Designing an antibody against a Bet v I domain protein from Morella rubra

The target is a Bet v I/Major latex protein domain-containing protein from Morella rubra: MAQLGKLQLKVAIKSPADKFFGFFKNNMTRFVQIFPEYFKSVEILGGGVEIEEGSVVSSRSTPMTAKAKFGDVDSESRSMTFTVIDGDILKLYKTFKANLQVTGSGYANWVIEYEKVNDSAPDPEIYKDMSAKVSKGVDAYLTGA

The starting binder is an antibody Fv, numbered sequentially along each chain: VH: QVQLQESGAELVRPGASVKLSCKASGYTSTDDNANWVKQRPGQGLEWIGNIFTYDDDTNYNQKFKDKATLTVDKSSNTAYIQLSSPTSEDSAVYYCTRHDDGLSYWGQGTTLTVSA VL: DIQLTQSPALMSASPGEKVTMTCSASSSLFFIYWYQQKPRSSPKPWIYLTSNLASGVPARFSGSGSGTSYSLTISSMEAEDAATYYCQQLSDYPLTFGGGTKLELK

Computed backbone of the complex, before any changes:
Amino acid sequence: MAQLGKLQLKVAIKSPADKFFGFFKNNMTRFVQIFPEYFKSVEILGGGVEIEEGSVVSSRSTPMTAKAKFGDVDSESRSMTFTVIDGDILKLYKTFKANLQVTGSGYANWVIEYEKVNDSAPDPEIYKDMSAKVSKGVDAYLTGA
Amino acid sequence: QVQLQESGAELVRPGASVKLSCKASGYTSTDDNANWVKQRPGQGLEWIGNIFTYDDDTNYNQKFKDKATLTVDKSSNTAYIQLSSPTSEDSAVYYCTRHDDGLSYWGQGTTLTVSA
Amino acid sequence: DIQLTQSPALMSASPGEKVTMTCSASSSLFFIYWYQQKPRSSPKPWIYLTSNLASGVPARFSGSGSGTSYSLTISSMEAEDAATYYCQQLSDYPLTFGGGTKLELK
């Protein structure tokens, strides 16, 4: 279906896999300091996160919001899923979720699965690009590189 | 508050291996990296390399890979740099640095003088 | 290697003047760090993550920029601000510093 879609990316990282995964699990509020152009605010809500997008993600005049629930957290395989449950992003996508898996071989693997509300909604390439930049920036923050 | 205490000034003859130390205290995290930075008199700053304290993984600036060996002693929380076959070009102040919560902390520097 | 070019290499300012110095990168960065160094002293962290002041840094300092272009600004020069300022990138190995901007009191 043209409305259902999947985006994937693989990002090489230098930081230890457990430390990288732990950053997403425990330290997402730092995103505002590291990526102010992508994240205007990040708030941790028991079992989830609430995000207001920064100016770079908001190609229009109005920033978008997303509230996501953490799911399928598996520390052994370093995998977790962010499932959007509320926010302005749901005006474009009926469903939107992102899975992160961090391999011991030094990769952050992202899978974004979505269903558009209609054919006018764009493919979420901006969120794939954001995931890539966030991964590289977190890696630099953790390693000093 | 993180504090980095470096070993005292050294005067060595060319070719005499030297090992400098940097002891960290006040740390709240055990998973960091120790960095070493060189500054020759009146010159800028050069990154030599780092070592991750949890697994001893090292990354070197290619310029220094045959000059410097980085190690760490976790029990004393002390990082070391060993300089092989020093020459007058190795005369410099050597700083250790570590990160905590996005901030870098710097030792006071160790002056190494390699005599002619 | 990512090269950082600081401009100017040397500048002077009178008390009360606004000071701006720049750091340009050969490749896009996520953020930049700034250090202040006075003679016979270690570099001190001054600005981290592009725009955040380190502890004890006066509010007259600010940092800004993105991509390949970054700046440090002093809104009103004070005598104690005379120093050499270095920028540093942490985006790729080898970690690199700019050549420094020496700021003198006029």

The site centers on the target's last helix and its tail, Lys133 to Ala145, flanked by stretches around Lys14 and Ile34. At the start, light-chain Phe30 and Phe31 lie against that helix, heavy-chain Asn33 hydrogen-bonds to the backbone of target Thr143, and heavy-chain Asp101 forms a salt bridge with target Arg30. All structures and outcomes here come from computer prediction, with nothing measured in a lab.

Step 1. With heavy-chain F52Y + D100N and light-chain I32L, predicted binding is stronger, and this design becomes the baseline, the best so far. Phe52 rests against target Thr143, while Tyr52, longer by a hydroxyl, also reaches target Lys14 and Pro16. The other two positions make no lasting contact before or after, so the tyrosine is a plausible contributor, though it is not tested alone.

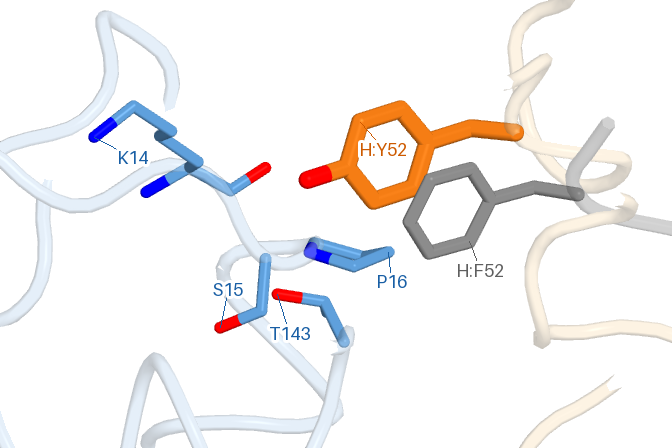
Heavy-chain F52Y, old side chain in gray and new in orange, with target Lys14, Pro16 and Thr143 in blue. The close-ups each come from a single predicted structure, whose polar contacts are dashed; the text counts only contacts that most of the models share.

Step 2. Heavy-chain N50R + Y52Q and light-chain L90R + L95R make predicted affinity fall sharply, so the baseline stays. The replacements remove the Tyr52 ring and put arginines where Asn50 grazes target Thr143 and both leucines meet target Gly144. Crowding and clustered positive charge may be responsible, but the variant cannot be reliably placed on the target.

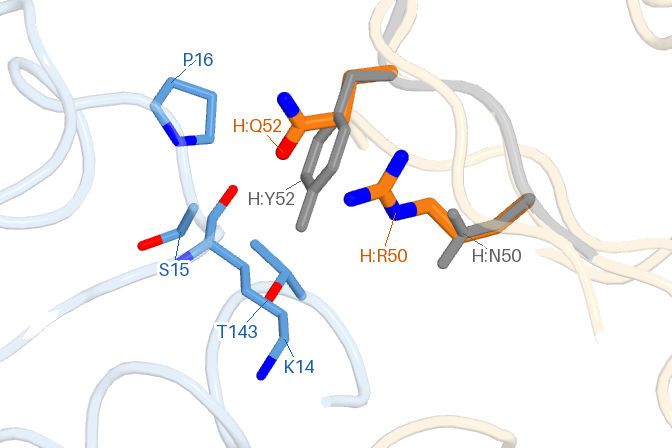
Heavy-chain N50R + Y52Q overlaid on the baseline pose, near target Lys14, Pro16 and Thr143.

Step 3. Heavy-chain Y52N + Y54H is computed to be unfavorable and is dropped. Asn52 only brushes target Lys14, and His54 loses the contact Tyr54 makes with target Pro16. Tyrosine rings offer broad surfaces to proline and to lysine's carbon chain, which these smaller residues probably cannot match.

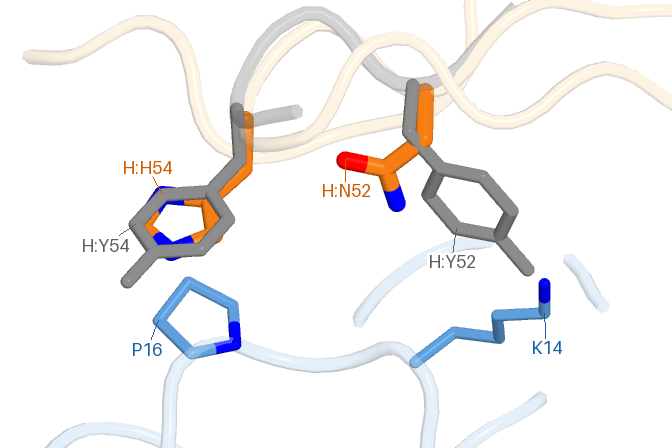
Heavy-chain Y52N + Y54H with target Lys14 and Pro16, the old binder overlaid on the new pose.

Step 4. After heavy-chain Y52F + N100G and light-chain F31W + Y93L, predicted binding is much weaker, and none is kept. No dependable complex emerges. In the baseline, Phe31 nestles among target Ile34, Ala140 and Tyr141, where tryptophan may be too large. The new glycine could also loosen the third heavy-chain loop.

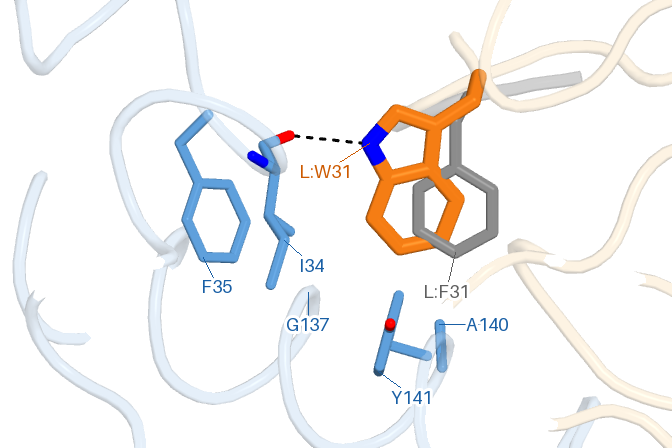
Light-chain F31W with target Ile34, Ala140 and Tyr141.

Step 5. Heavy-chain Y52D + Y54G and light-chain F30I + Y93L are computed to be highly unfavorable and are set aside. Four aromatic rings go at once, including Phe30, which covers target Phe35, Lys136 and Gly137. Lost packing is a reasonable guess, although the new arrangement is too uncertain to inspect.

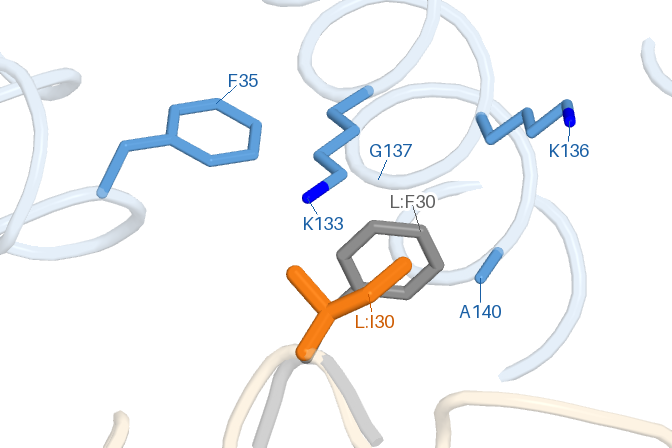
Light-chain F30I with target Phe35, Lys136 and Gly137.

Step 6. With heavy-chain D101W and light-chain F30E + L90Y, predicted affinity falls steeply, and the baseline stands. Beforehand, Asp101 hydrogen-bonds through its backbone to target Tyr141, and Leu90 touches target Gly144. The variant has no trustworthy placement, but added bulk at those spots, or a charge in place of the Phe30 ring, could spoil the fit.

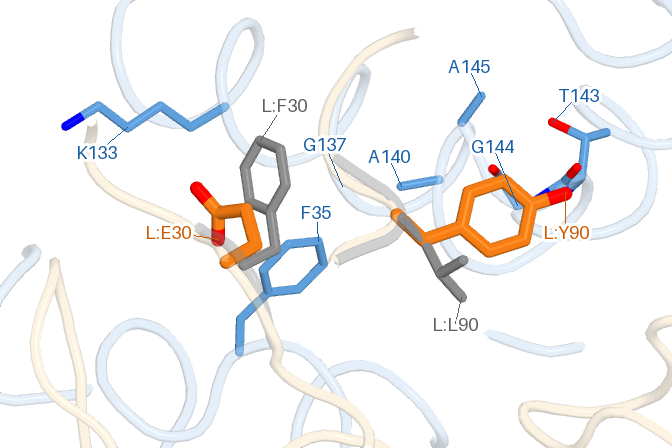
Light-chain F30E + L90Y overlaid on the baseline pose, near target Phe35, Gly137 and Gly144.

Step 7. Light-chain D92E + Y93S makes predicted affinity rise, and both replacements carry forward. Locally this looks like a loss: Asp92's salt bridge to target Lys14 disappears, Tyr93's packing on target Ala145 goes, and both new residues merely skim that alanine. Light-chain Leu90 also leaves target Gly144. However, heavy-chain Tyr52, Tyr54 and His99 gain hydrogen bonds to the target backbone at Ala145, Lys14 and Tyr141, respectively. The pair may let the heavy chain settle more closely.

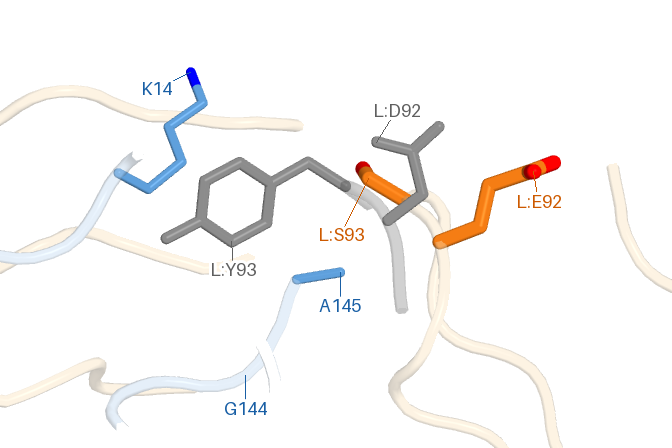
Light-chain D92E + Y93S with target Lys14, Gly144 and Ala145.

Step 8. Heavy-chain D55N + S104D and light-chain L49I + L90K are computed to be favorable and join the baseline. Ile49 keeps the contact with target Tyr141 and adds target Gln33. Lys90 lies against target Gly144, where Leu90 had a backbone hydrogen bond with target Ala145. Neither heavy-chain replacement steadily touches the target. Elsewhere, heavy-chain His99 gains a hydrogen bond to the backbone of target Gly144, while heavy-chain Asn33 loses its packing on target Thr143 and heavy-chain Asp57 its salt bridge with target Lys14. No single replacement can claim the net gain.

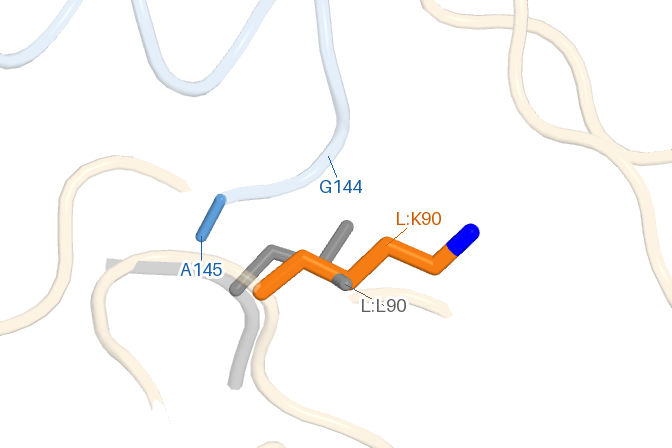
Light-chain L90K with target Gly144 and Ala145.

Step 9. Heavy-chain H99R and light-chain F30W leave predicted binding far weaker and are discarded. In the baseline, His99 hydrogen-bonds to the backbone of target Tyr141 and Gly144, and Phe30 fits against the helix over target Gly137. Larger side chains may not fit either place, though there is no reliable structure to confirm it.

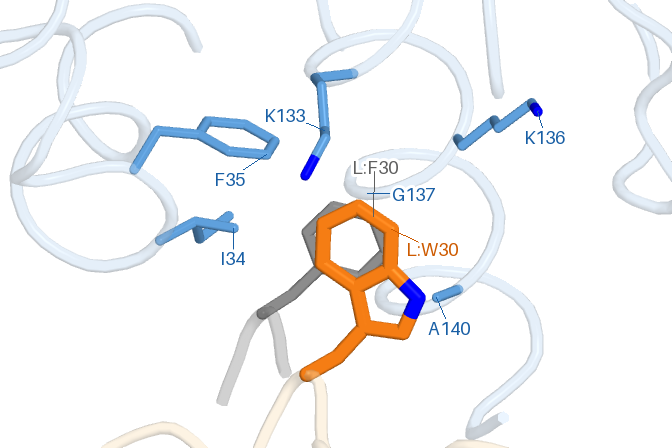
Light-chain F30W with target Phe35, Lys133, Lys136, Gly137 and Ala140.

Step 10. With heavy-chain D31Q and light-chain L95I, predicted affinity is essentially unchanged, so the baseline is retained. Asp31 only grazes target Pro16 and Lys19, whereas Gln31 packs against the first and hydrogen-bonds through its backbone to the second. Ile95, like the leucine, hardly reaches the target's tail. Extra contacts need not bring a predicted gain.

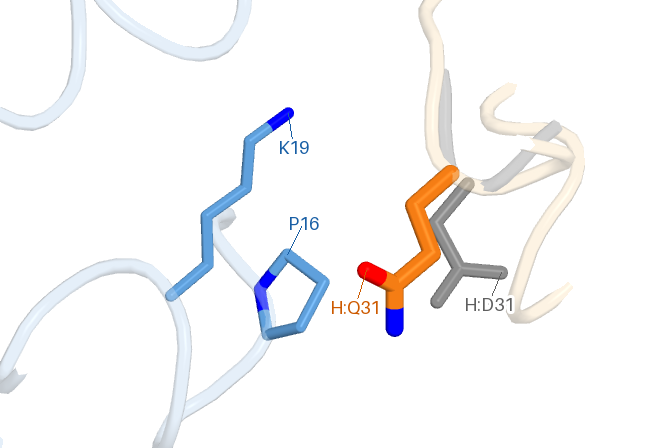
Heavy-chain D31Q with target Pro16 and Lys19.

Step 11. Heavy-chain Y54L + G102I and light-chain E92M + L95W cause a large fall in predicted affinity and are not kept. The antibody shifts, with Ile102 meeting target Arg30 and Trp95 meeting target Gly144. Gone are Gly102's backbone bond with target Tyr141 and the hydrogen bonds from heavy-chain Asn33, Tyr52 and Tyr54. The new packing apparently cannot make up for them.

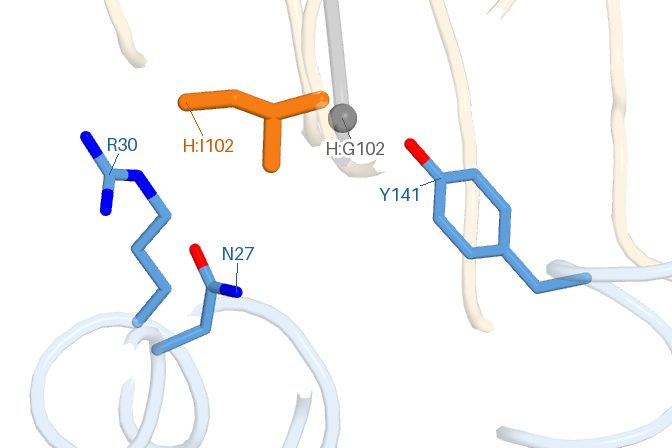
Heavy-chain G102I with target Asn27, Arg30 and Tyr141, the old binder overlaid on the new pose.

Step 12. Heavy-chain N50G + G102Y and light-chain F31E + L95I are computed to be strongly unfavorable, and the baseline holds. The complex is too uncertain to read. Since L95I is tolerated in step 10, suspicion falls on the others, particularly a charge in Phe31's nonpolar niche and a ring where Gly102 approaches target Tyr141.

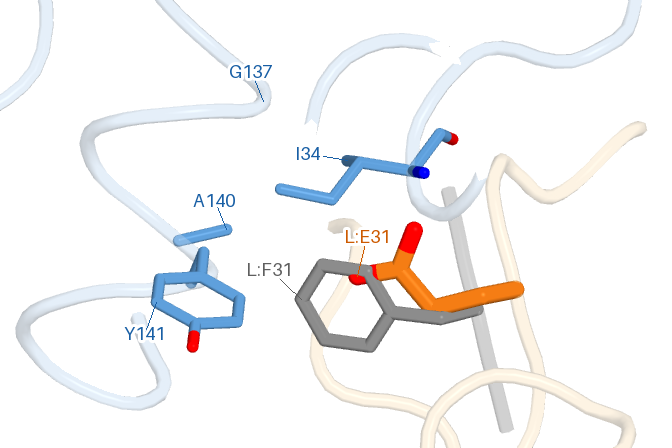
Light-chain F31E overlaid on the baseline pose, near target Ile34, Ala140 and Tyr141.

Step 13. With heavy-chain G102L and light-chain K90M, predicted binding is much weaker, and the pair is rejected. No clear binding arrangement is found. The backbone bond from Gly102 to target Tyr141 may depend on glycine's small size or flexibility, but replacing Lys90 beside target Gly144 could matter too.

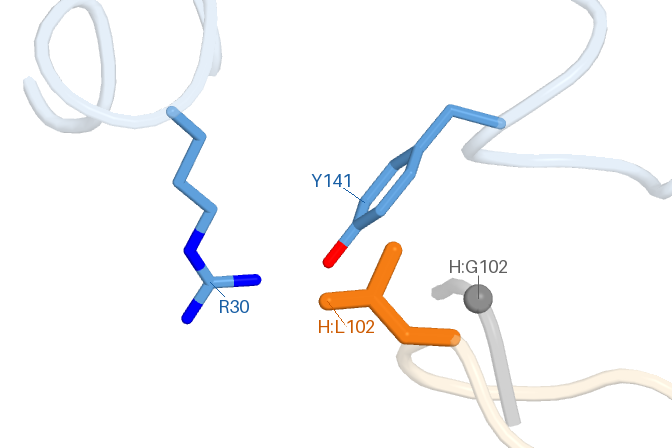
Heavy-chain G102L overlaid on the baseline pose, near target Arg30 and Tyr141.

Step 14. Heavy-chain Y54D + G102Q and light-chain F30D lower predicted affinity greatly and are dropped. The antibody docks differently, with Asp54 and Asp30 forming salt bridges to target Lys19 and Lys136, respectively, and Gln102 touching target Gln33. These charge pairs seem a poor trade for the earlier ring packing and backbone hydrogen bonds.

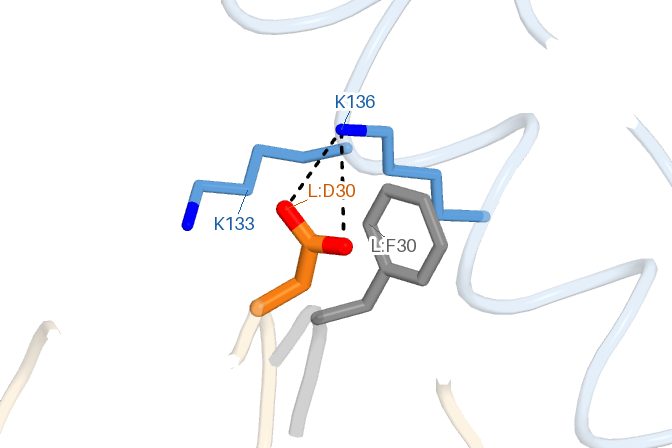
Light-chain F30D with target Lys133 and Lys136, the old binder overlaid on the new pose.

The best design is the one from step 8, with far stronger predicted binding than the start and a confidently modelled interface. It carries heavy-chain F52Y + D55N + D100N + S104D and light-chain I32L + L49I + L90K + D92E + Y93S: VH: QVQLQESGAELVRPGASVKLSCKASGYTSTDDNANWVKQRPGQGLEWIGNIYTYNDDTNYNQKFKDKATLTVDKSSNTAYIQLSSPTSEDSAVYYCTRHNDGLDYWGQGTTLTVSA VL: DIQLTQSPALMSASPGEKVTMTCSASSSLFFLYWYQQKPRSSPKPWIYITSNLASGVPARFSGSGSGTSYSLTISSMEAEDAATYYCQQKSESPLTFGGGTKLELK

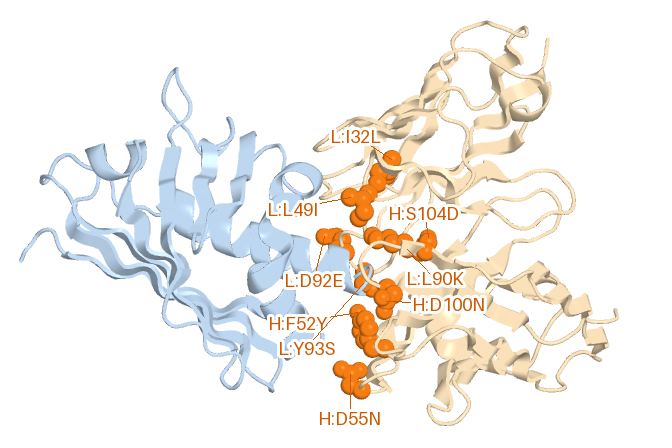
The final complex, with the target in pale blue, the binder in pale orange and side chains that differ from the start as orange spheres.

For this target, the predictions favor nonpolar packing along the last helix and hydrogen bonds to the backbone at its end. Light-chain Phe30 and Phe31 supply the packing, supported by light-chain Ile49 at target Tyr141 and light-chain Lys90 at target Gly144. Heavy-chain Asn33, His99, Asp101 and Gly102, all polar or small, bond to the target backbone from Tyr141 to Gly144, and the aspartate also pairs with target Lys19. Tyrosines at heavy-chain 52 and 54 combine packing around target Lys14 and Pro16 with further hydrogen bonds.

The predictions disfavor resizing or charging the two light-chain phenylalanines, shrinking those tyrosines, adding bulk at heavy-chain Gly102, and bringing arginines against the target's tail. Because every step combines replacements, these are patterns across designs, and the share of any one position remains an inference.